The target was bacterial Primosomal protein N, with this sequence: MEYPPFVRLANVLIWGRDERAIKSLGNEFFSDIKKEVEKRGCKGWAIFPPTACVLSRLKGVWRYHLLIKAPVGDDISSVLAPLFRARKSIEGVQVSLDIDPISLL

The starting design was a 63-residue minibinder: SNLTEPDRAFLVFLRSQGAKEGVKDVDVELLKQVFSKKELEEGLKRTKNPILKKFYEEFIKVM

A model of the two together, with the target as the first chain:
């Protein structure tokens, strides 16, 4: 069976104390990433719907995770960078990108 | 310490799920959408890392 030899995966983490803000921002990012991927003609990419989890009450923090799958050789960061630059800072809301882990777990 | 590109992708997935103990921490439906069974089997054959090996072995069982 033939399969693509390699894929790259990125996780956009959106987290903060206001669940409504986190969910709204996650949905906007999902939509914007899909549009940017289509606009650029990025073939073989998959943008997965955001999923949410709640950290323990000790931190009081909501987390939304948005996974992006792309072929090896494509630069996920360069596609996402305009979207990160274009977004206004929202107090209490953080956005980060995990794409190139340097250690296990 | 030398992770292959597929191992890095698998690690990103595991981190997004907070997977510390294995498959019970993970959305299996999402796992199946992101990876194929063949990709995990190739990872198992390739990896020298015992932690990743255990994860590959366990996750292959639910594919």
């Amino acid at each position: 069976m033939e399969y693509p030899p390699f894929v790259r995966l990125a996780n956009v983490l959106i987290w903060g104390r206001d669940e409504r803000a986190i969910k709204s921002l996650g949905n906007e990012f999902f939509s914007d990433i899909k549009k940017e991927v289509e606009k650029r003609g990025c073939k073989g990419w998959a943008i997965f719907p955001p999923t949410a989890c709640v950290l323990s009450r000790l931190k009081g923090v909501w987390r939304y995770h948005l996974l992006i799958k792309a072929p090896v050789g494509d630069d996920i960061s360069s596609v996402l960078a305009p979207l990160f630059r274009a977004r206004k800072s929202i107090e209490g809301v953080q956005v980060s990108l995990d794409i190139d882990p340097i250690s296990l777990l | 310490s030398n992770l292959t590109e597929p191992d890095r992708a698998f690690l990103v997935f595991l981190r997004s799920q907070g997977a510390k103990e294995g498959v019970k921490d993970v959305d299996v439906e999402l796992l199946k959408q992101v990876f194929s069974k063949k990709e995990l089997e190739e990872g198992l054959k390739r990896t020298k890392n015992p932690i990743l090996k255990k994860f590959y072995e366990e996750f292959i069982k639910v594919m």

All structures and binding effects described here were predicted by computation, and none was measured.

## Trial 1: V12K

V12, in the binder's first helix, sat against the target's L9, A10, N11, I99 and P101. Replacing it with lysine gave a far poorer predicted binder than the parent sequence, the best design so far. The variant could not be placed reliably on the target, probably because a long, charged side chain suited this enclosed, largely nonpolar spot badly.

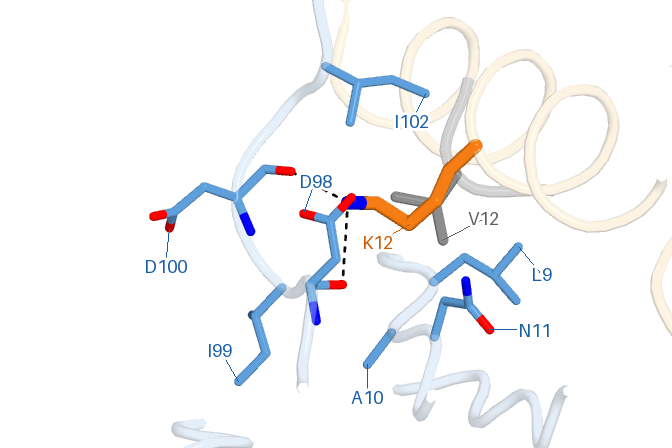
V12K near the target's L9, N11 and I99, with the old side chain in gray, the new one in orange and target residues in blue. The close-ups each come from a single predicted structure, whose polar contacts are dashed; the text counts only contacts that most of the models share.

## Trial 2: L52K

The binder's L52, in helix 4, touched the target's L104. With lysine there, the predicted effect was negative. The binding geometry became uncertain, perhaps because L104 had lost a hydrophobic partner.

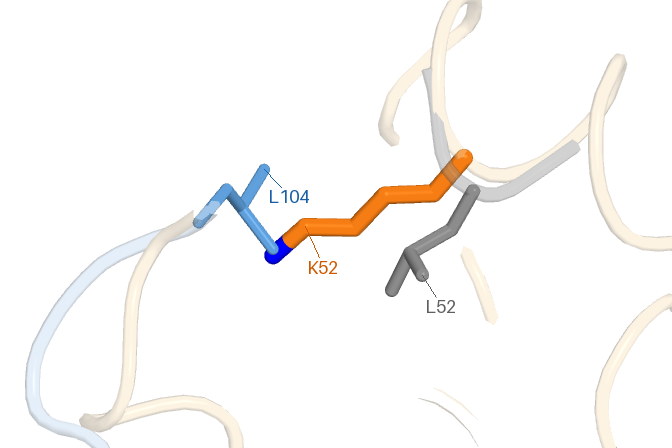
L52K beside the target's L104, with the variant overlaid on the parent's pose.

## Trial 3: R8I

In helix 1, the binder's R8 formed a salt bridge with the target's D100 and leaned on P101. The isoleucine variant scored below the parent sequence. No dependable complex emerged, and a short, branched side chain presumably lacked both the reach and the charge to engage D100.

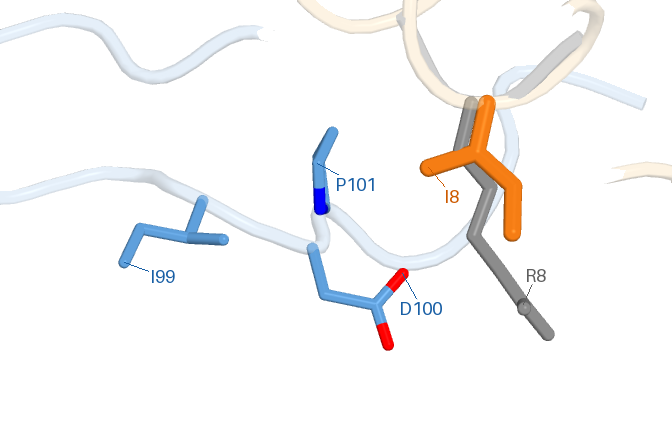
R8I with the target's I99, D100 and P101.

## Trial 4: A9V

A9, next along the binder's helix, rested against the target's R8. Enlarging it to valine made a poorer predicted binder. Its placement was unresolved, but valine may have crowded a close approach, and it also favors helices less than alanine does.

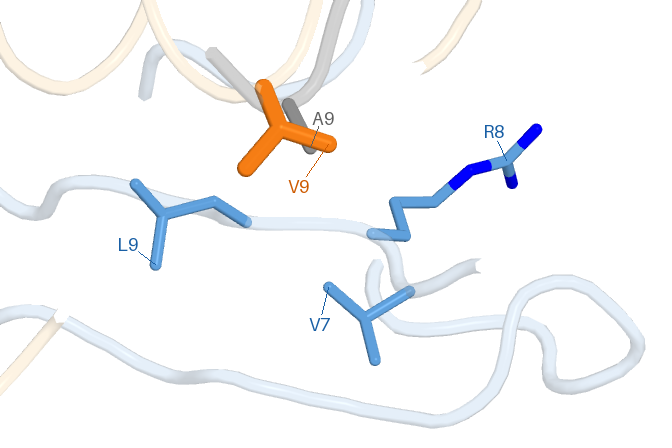
A9V with the target's V7, R8 and L9.

## Trial 5: S36P

The binder's S36 lay in a loop and had no lasting contact with the target. Proline had a negative predicted effect and left the complex uncertain. Contacts did not explain this, though proline may have constrained the loop unfavorably.

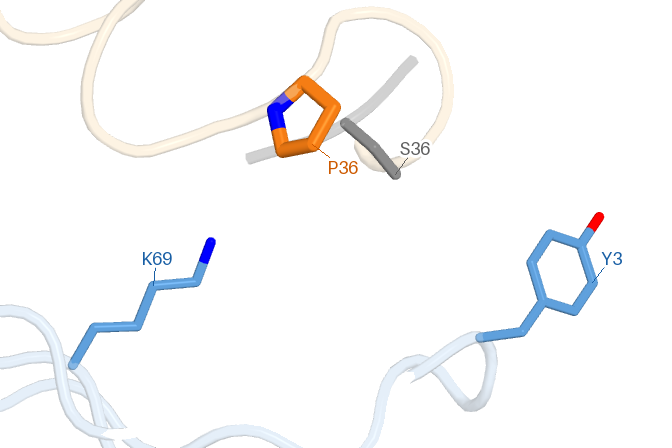
S36P with the target's Y3 and K69.

## Trial 6: R15Y

From helix 1, the binder's R15 made a salt bridge with the target's D98, lay against P101 and hydrogen-bonded to the backbone of S103. The tyrosine substitution scored far below the parent sequence. No trustworthy arrangement was found, probably because a neutral ring could not serve both the acid and the backbone.

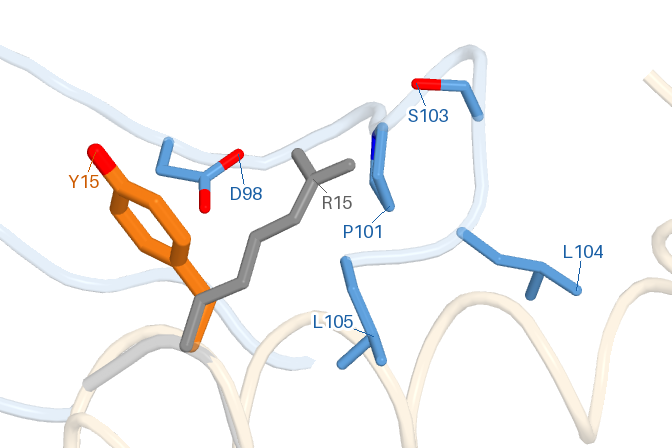
R15Y near the target's D98, P101 and S103, with the variant overlaid on the parent's pose.

## Trial 7: R15H

Histidine was next to replace the binder's R15, the partner of the target's D98, P101 and S103. The result was a poorer predicted binder, though by less than with tyrosine. The pose was again uncertain; being shorter and mostly uncharged, histidine likely could not reproduce arginine's bonds.

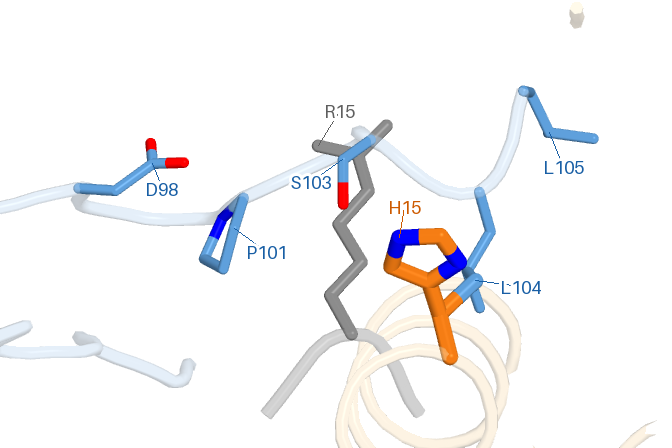
R15H with the target's D98, P101 and S103.

## Trial 8: F13I

F13, in the binder's first helix, met the target's L67. Changing it to isoleucine had a strongly negative predicted effect. The model lost its clear binding mode, suggesting that hydrophobicity alone was insufficient and that the ring's size or shape mattered.

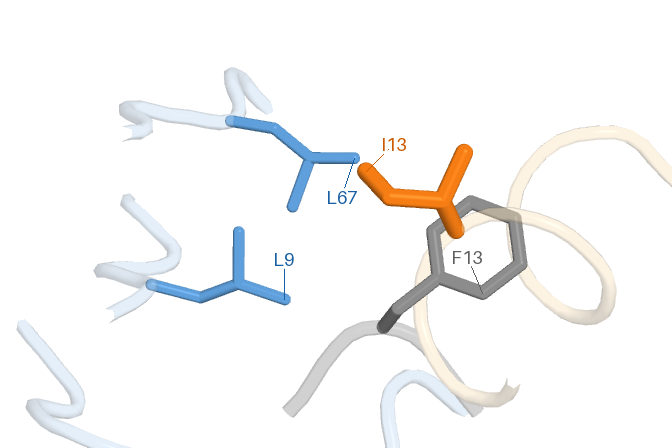
F13I with the target's L9 and L67.

## Trial 9: Q33Y

In helix 2, the binder's Q33 lay against the target's F48. Tyrosine at this position scored below the parent sequence. No well-defined complex showed the two rings pairing, and the stiffer, bulkier side chain may have fitted less easily.

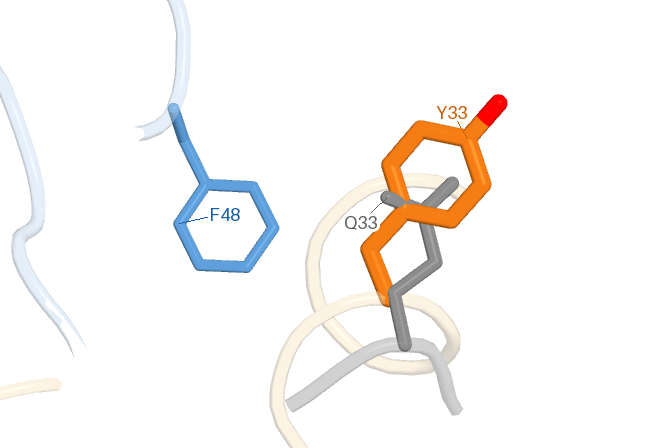
Q33Y beside the target's F48.

## Trial 10: R8V

This trial put valine in place of the binder's R8, which contacted the target's D100 and P101. The predicted effect was negative. As with isoleucine, the placement was unreliable, consistent with a need for a long, polar side chain near D100.

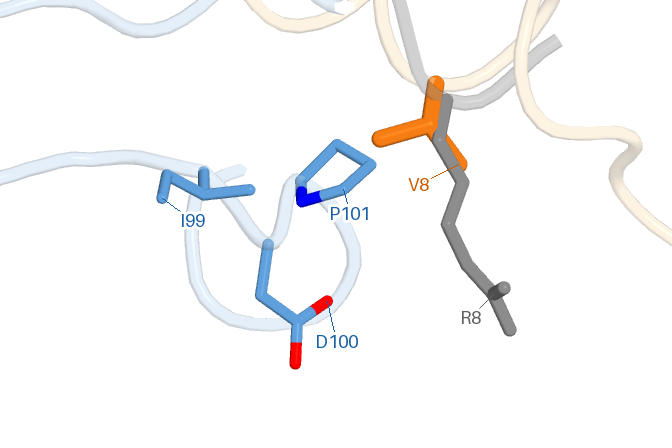
R8V with the target's I99, D100 and P101.

## Trial 11: V12F

The binder's V12, nestled among the target's L9, A10, N11, I99 and P101, became phenylalanine. This variant scored far below the parent sequence and had no convincing fit. Although hydrophobic, the ring was probably too large for the space.

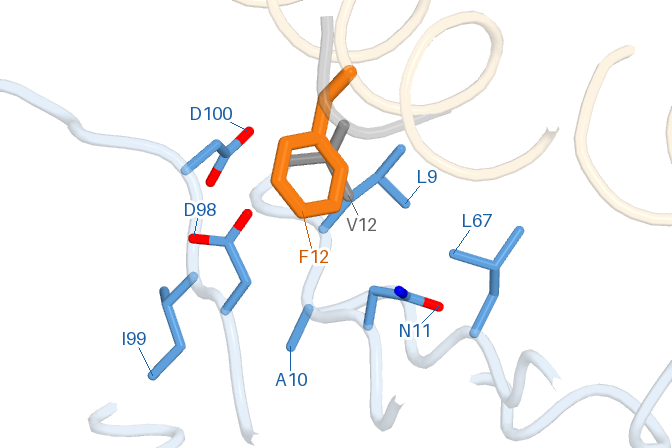
V12F among the target's L9, A10, N11 and I99.

## Trial 12: F35A

F35, in a binder loop, only grazed the target's L9 and K69. Trimming it to alanine produced a far poorer predicted binder, with no settled position on the target. Such faint contacts hardly explained the loss, so the ring may have been supporting the binder's own fold.

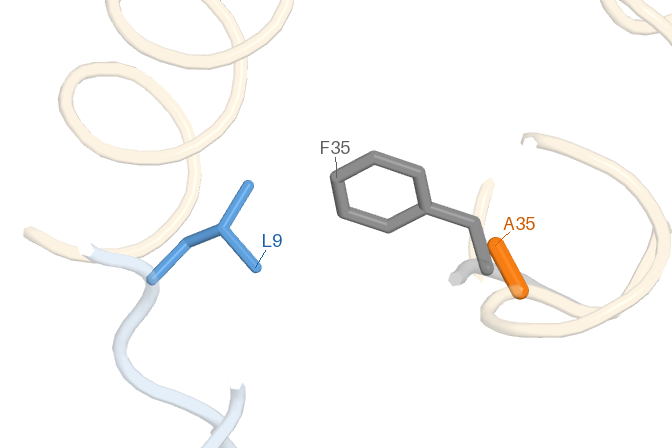
F35A near the target's L9, with the variant overlaid on the parent's pose.

## Trial 13: L3I

L3, in the binder's N-terminal loop, brushed the target's P101. Isoleucine scored about level with the parent sequence and was not kept. It made no persistent target contact, and three interactions disappeared elsewhere: the binder's E5 salt bridge to the target's R8, and the contacts of binder V12 and L52 with target N11 and L104, respectively. Those particular interactions may therefore have contributed little.

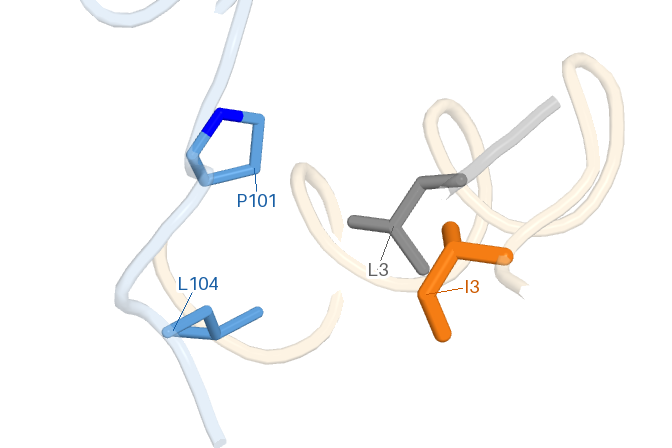
L3I with the target's P101 and L104.

## Trial 14: V34D

The binder's V34, in helix 2, touched the target's L9 and F48, while its backbone hydrogen-bonded to K69. For aspartate, the predicted effect was strongly negative. The complex became ill-defined, most likely because burying a charge against two hydrophobic residues was costly.

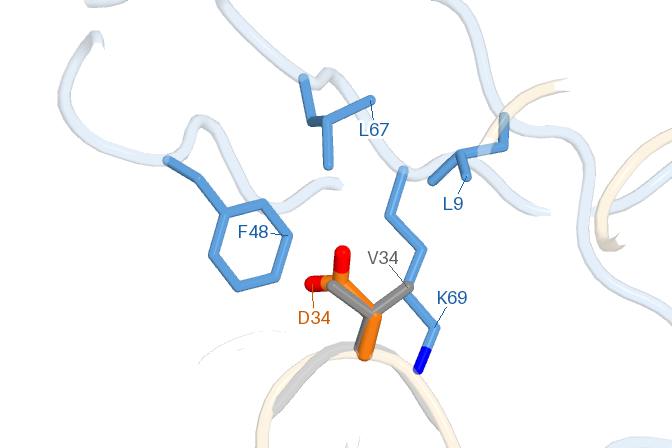
V34D near the target's L9, F48 and K69, with the variant overlaid on the parent's pose.

## Trial 15: V12A

Alanine shortened the binder's V12, which faced the target's L9, A10, N11, I99 and P101. It gave a far poorer predicted binder that could not be positioned with confidence. Alanine probably left a cavity; together with lysine and phenylalanine, it pointed to a site closely matched to valine.

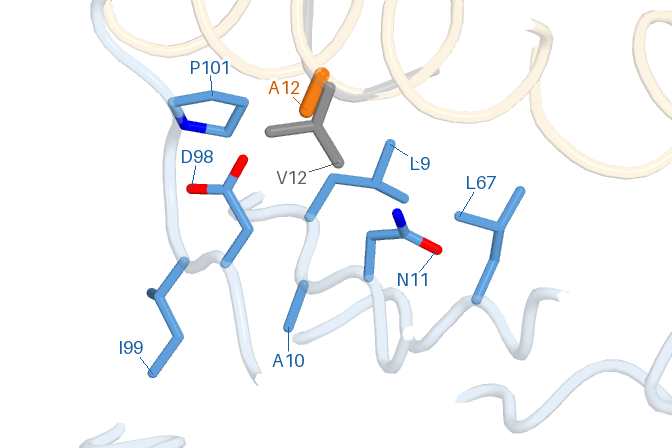
V12A among the target's L9, A10, N11, I99 and P101.

## Trial 16: E5W

Early in helix 1, the binder's E5 formed a salt bridge with the target's R8 and touched V72. The tryptophan variant scored far above the parent sequence and took its place. W5 lay against the target's R8, V72 and D100, and its broad ring probably buried enough surface to outweigh the lost salt bridge.

Other shifts may have helped. The binder's L3 gained contacts with the target's I102 and S103, and its R15 added a hydrogen bond to the backbone of target L104, although its V12 lost touch with target I99.

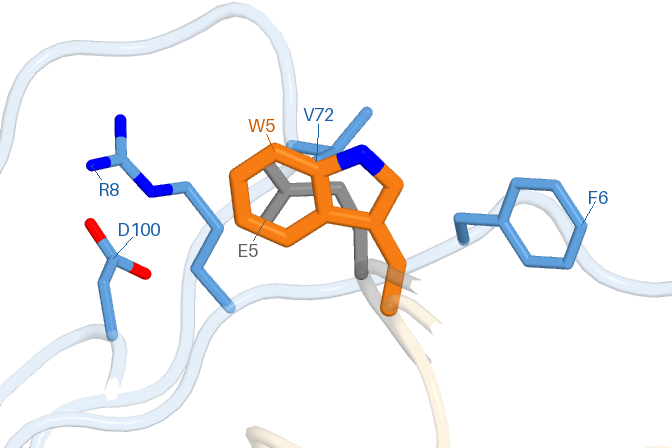
E5W with the target's F6, R8, V72 and D100.

## Trial 17: L3E

In the parent sequence, now carrying W5, the binder's L3 rested on the target's I102 and S103. Glutamate there had a negative predicted effect. E3 held no stable target contact, binder V12 parted from target D98, and binder R15 lost hydrogen bonds to the backbone of target L104 and L105. Since isoleucine had been tolerated in the earlier parent, the charge was a plausible cause.

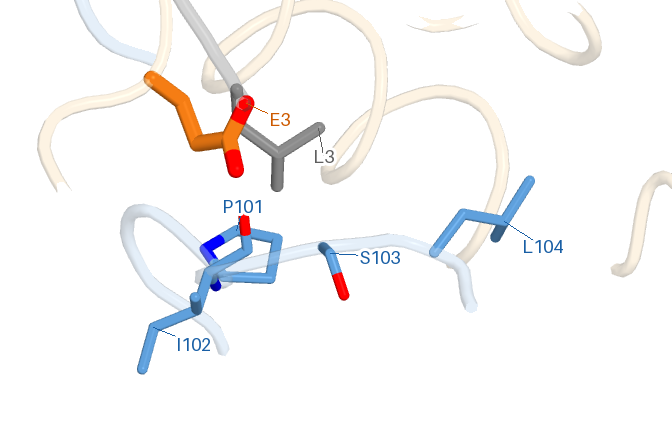
L3E with the target's P101, I102, S103 and L104.

## Trial 18: F13S

Serine replaced the binder's F13, removing the ring that met the target's L67. The variant was a far poorer predicted binder than the parent sequence, and its docking was uncertain. Like the isoleucine result, this suggested that a large ring was needed to cover L67 or brace the binder.

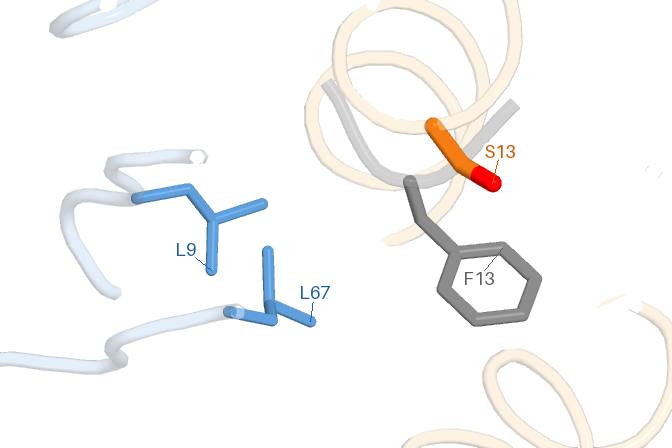
F13S with the target's L9 and L67.

## Trial 19: T4S

The binder's T4, in the loop just before helix 1, had no consistent contact with the target. Serine made a better predicted binder, and the substitution was kept. S4 likewise stayed clear of the target, so contacts did not explain the gain; it may have capped the start of the helix more favorably.

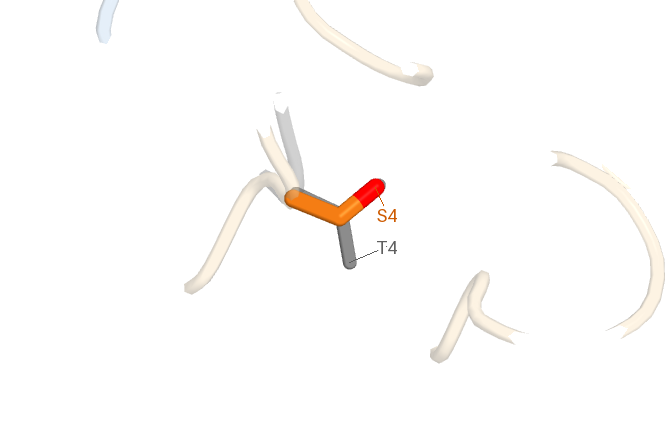
T4S, with no target residue close enough to be drawn.

## What the predictions favored

The best design carried E5W and T4S. It was a far better predicted binder than the starting design, and its interface was modelled with confidence.

Its sequence was: SNLSWPDRAFLVFLRSQGAKEGVKDVDVELLKQVFSKKELEEGLKRTKNPILKKFYEEFIKVM

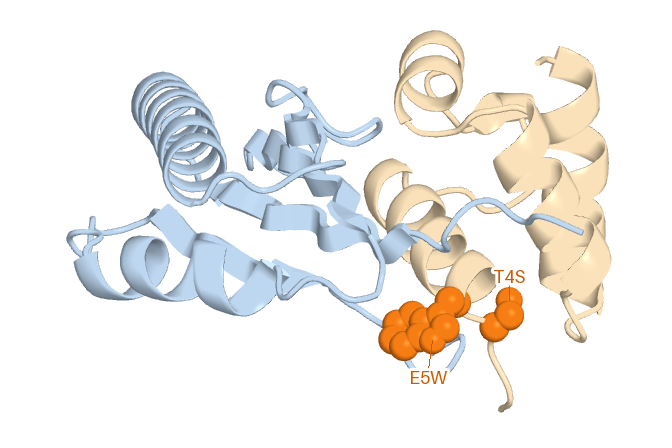
The whole final complex, with the target in pale blue, the binder in pale orange and side chains that differ from the start as orange spheres.

Against this target, the predictions favored an interface carried mainly by the binder's first helix. Position 5 did best with tryptophan, which in the final model covered the target's F6, V72 and D100. Position 12 needed a compact hydrophobic side chain, valine, against the target's L9, A10, N11 and P101, and position 13 needed its aromatic ring beside target L67. Arginine suited position 15, where it paired with the target's D98 and hydrogen-bonded to the backbone from S103 to L105. It was also preferred at position 8, although the final model showed it touching the target's D100 and P101 without a salt bridge.

Around that core, the predictions favored nonpolar binder residues at position 34 against the target's L9 and F48, at 52 against L104, and at 3 against I102. They also favored keeping the binder's A9 small, its Q33 flexible and its F35 bulky, with serine at positions 4 and 36. The changes to avoid were charges at the hydrophobic contacts, a larger or smaller residue at position 12, removal of either arginine or of the rings at 13 and 35, and proline at 36.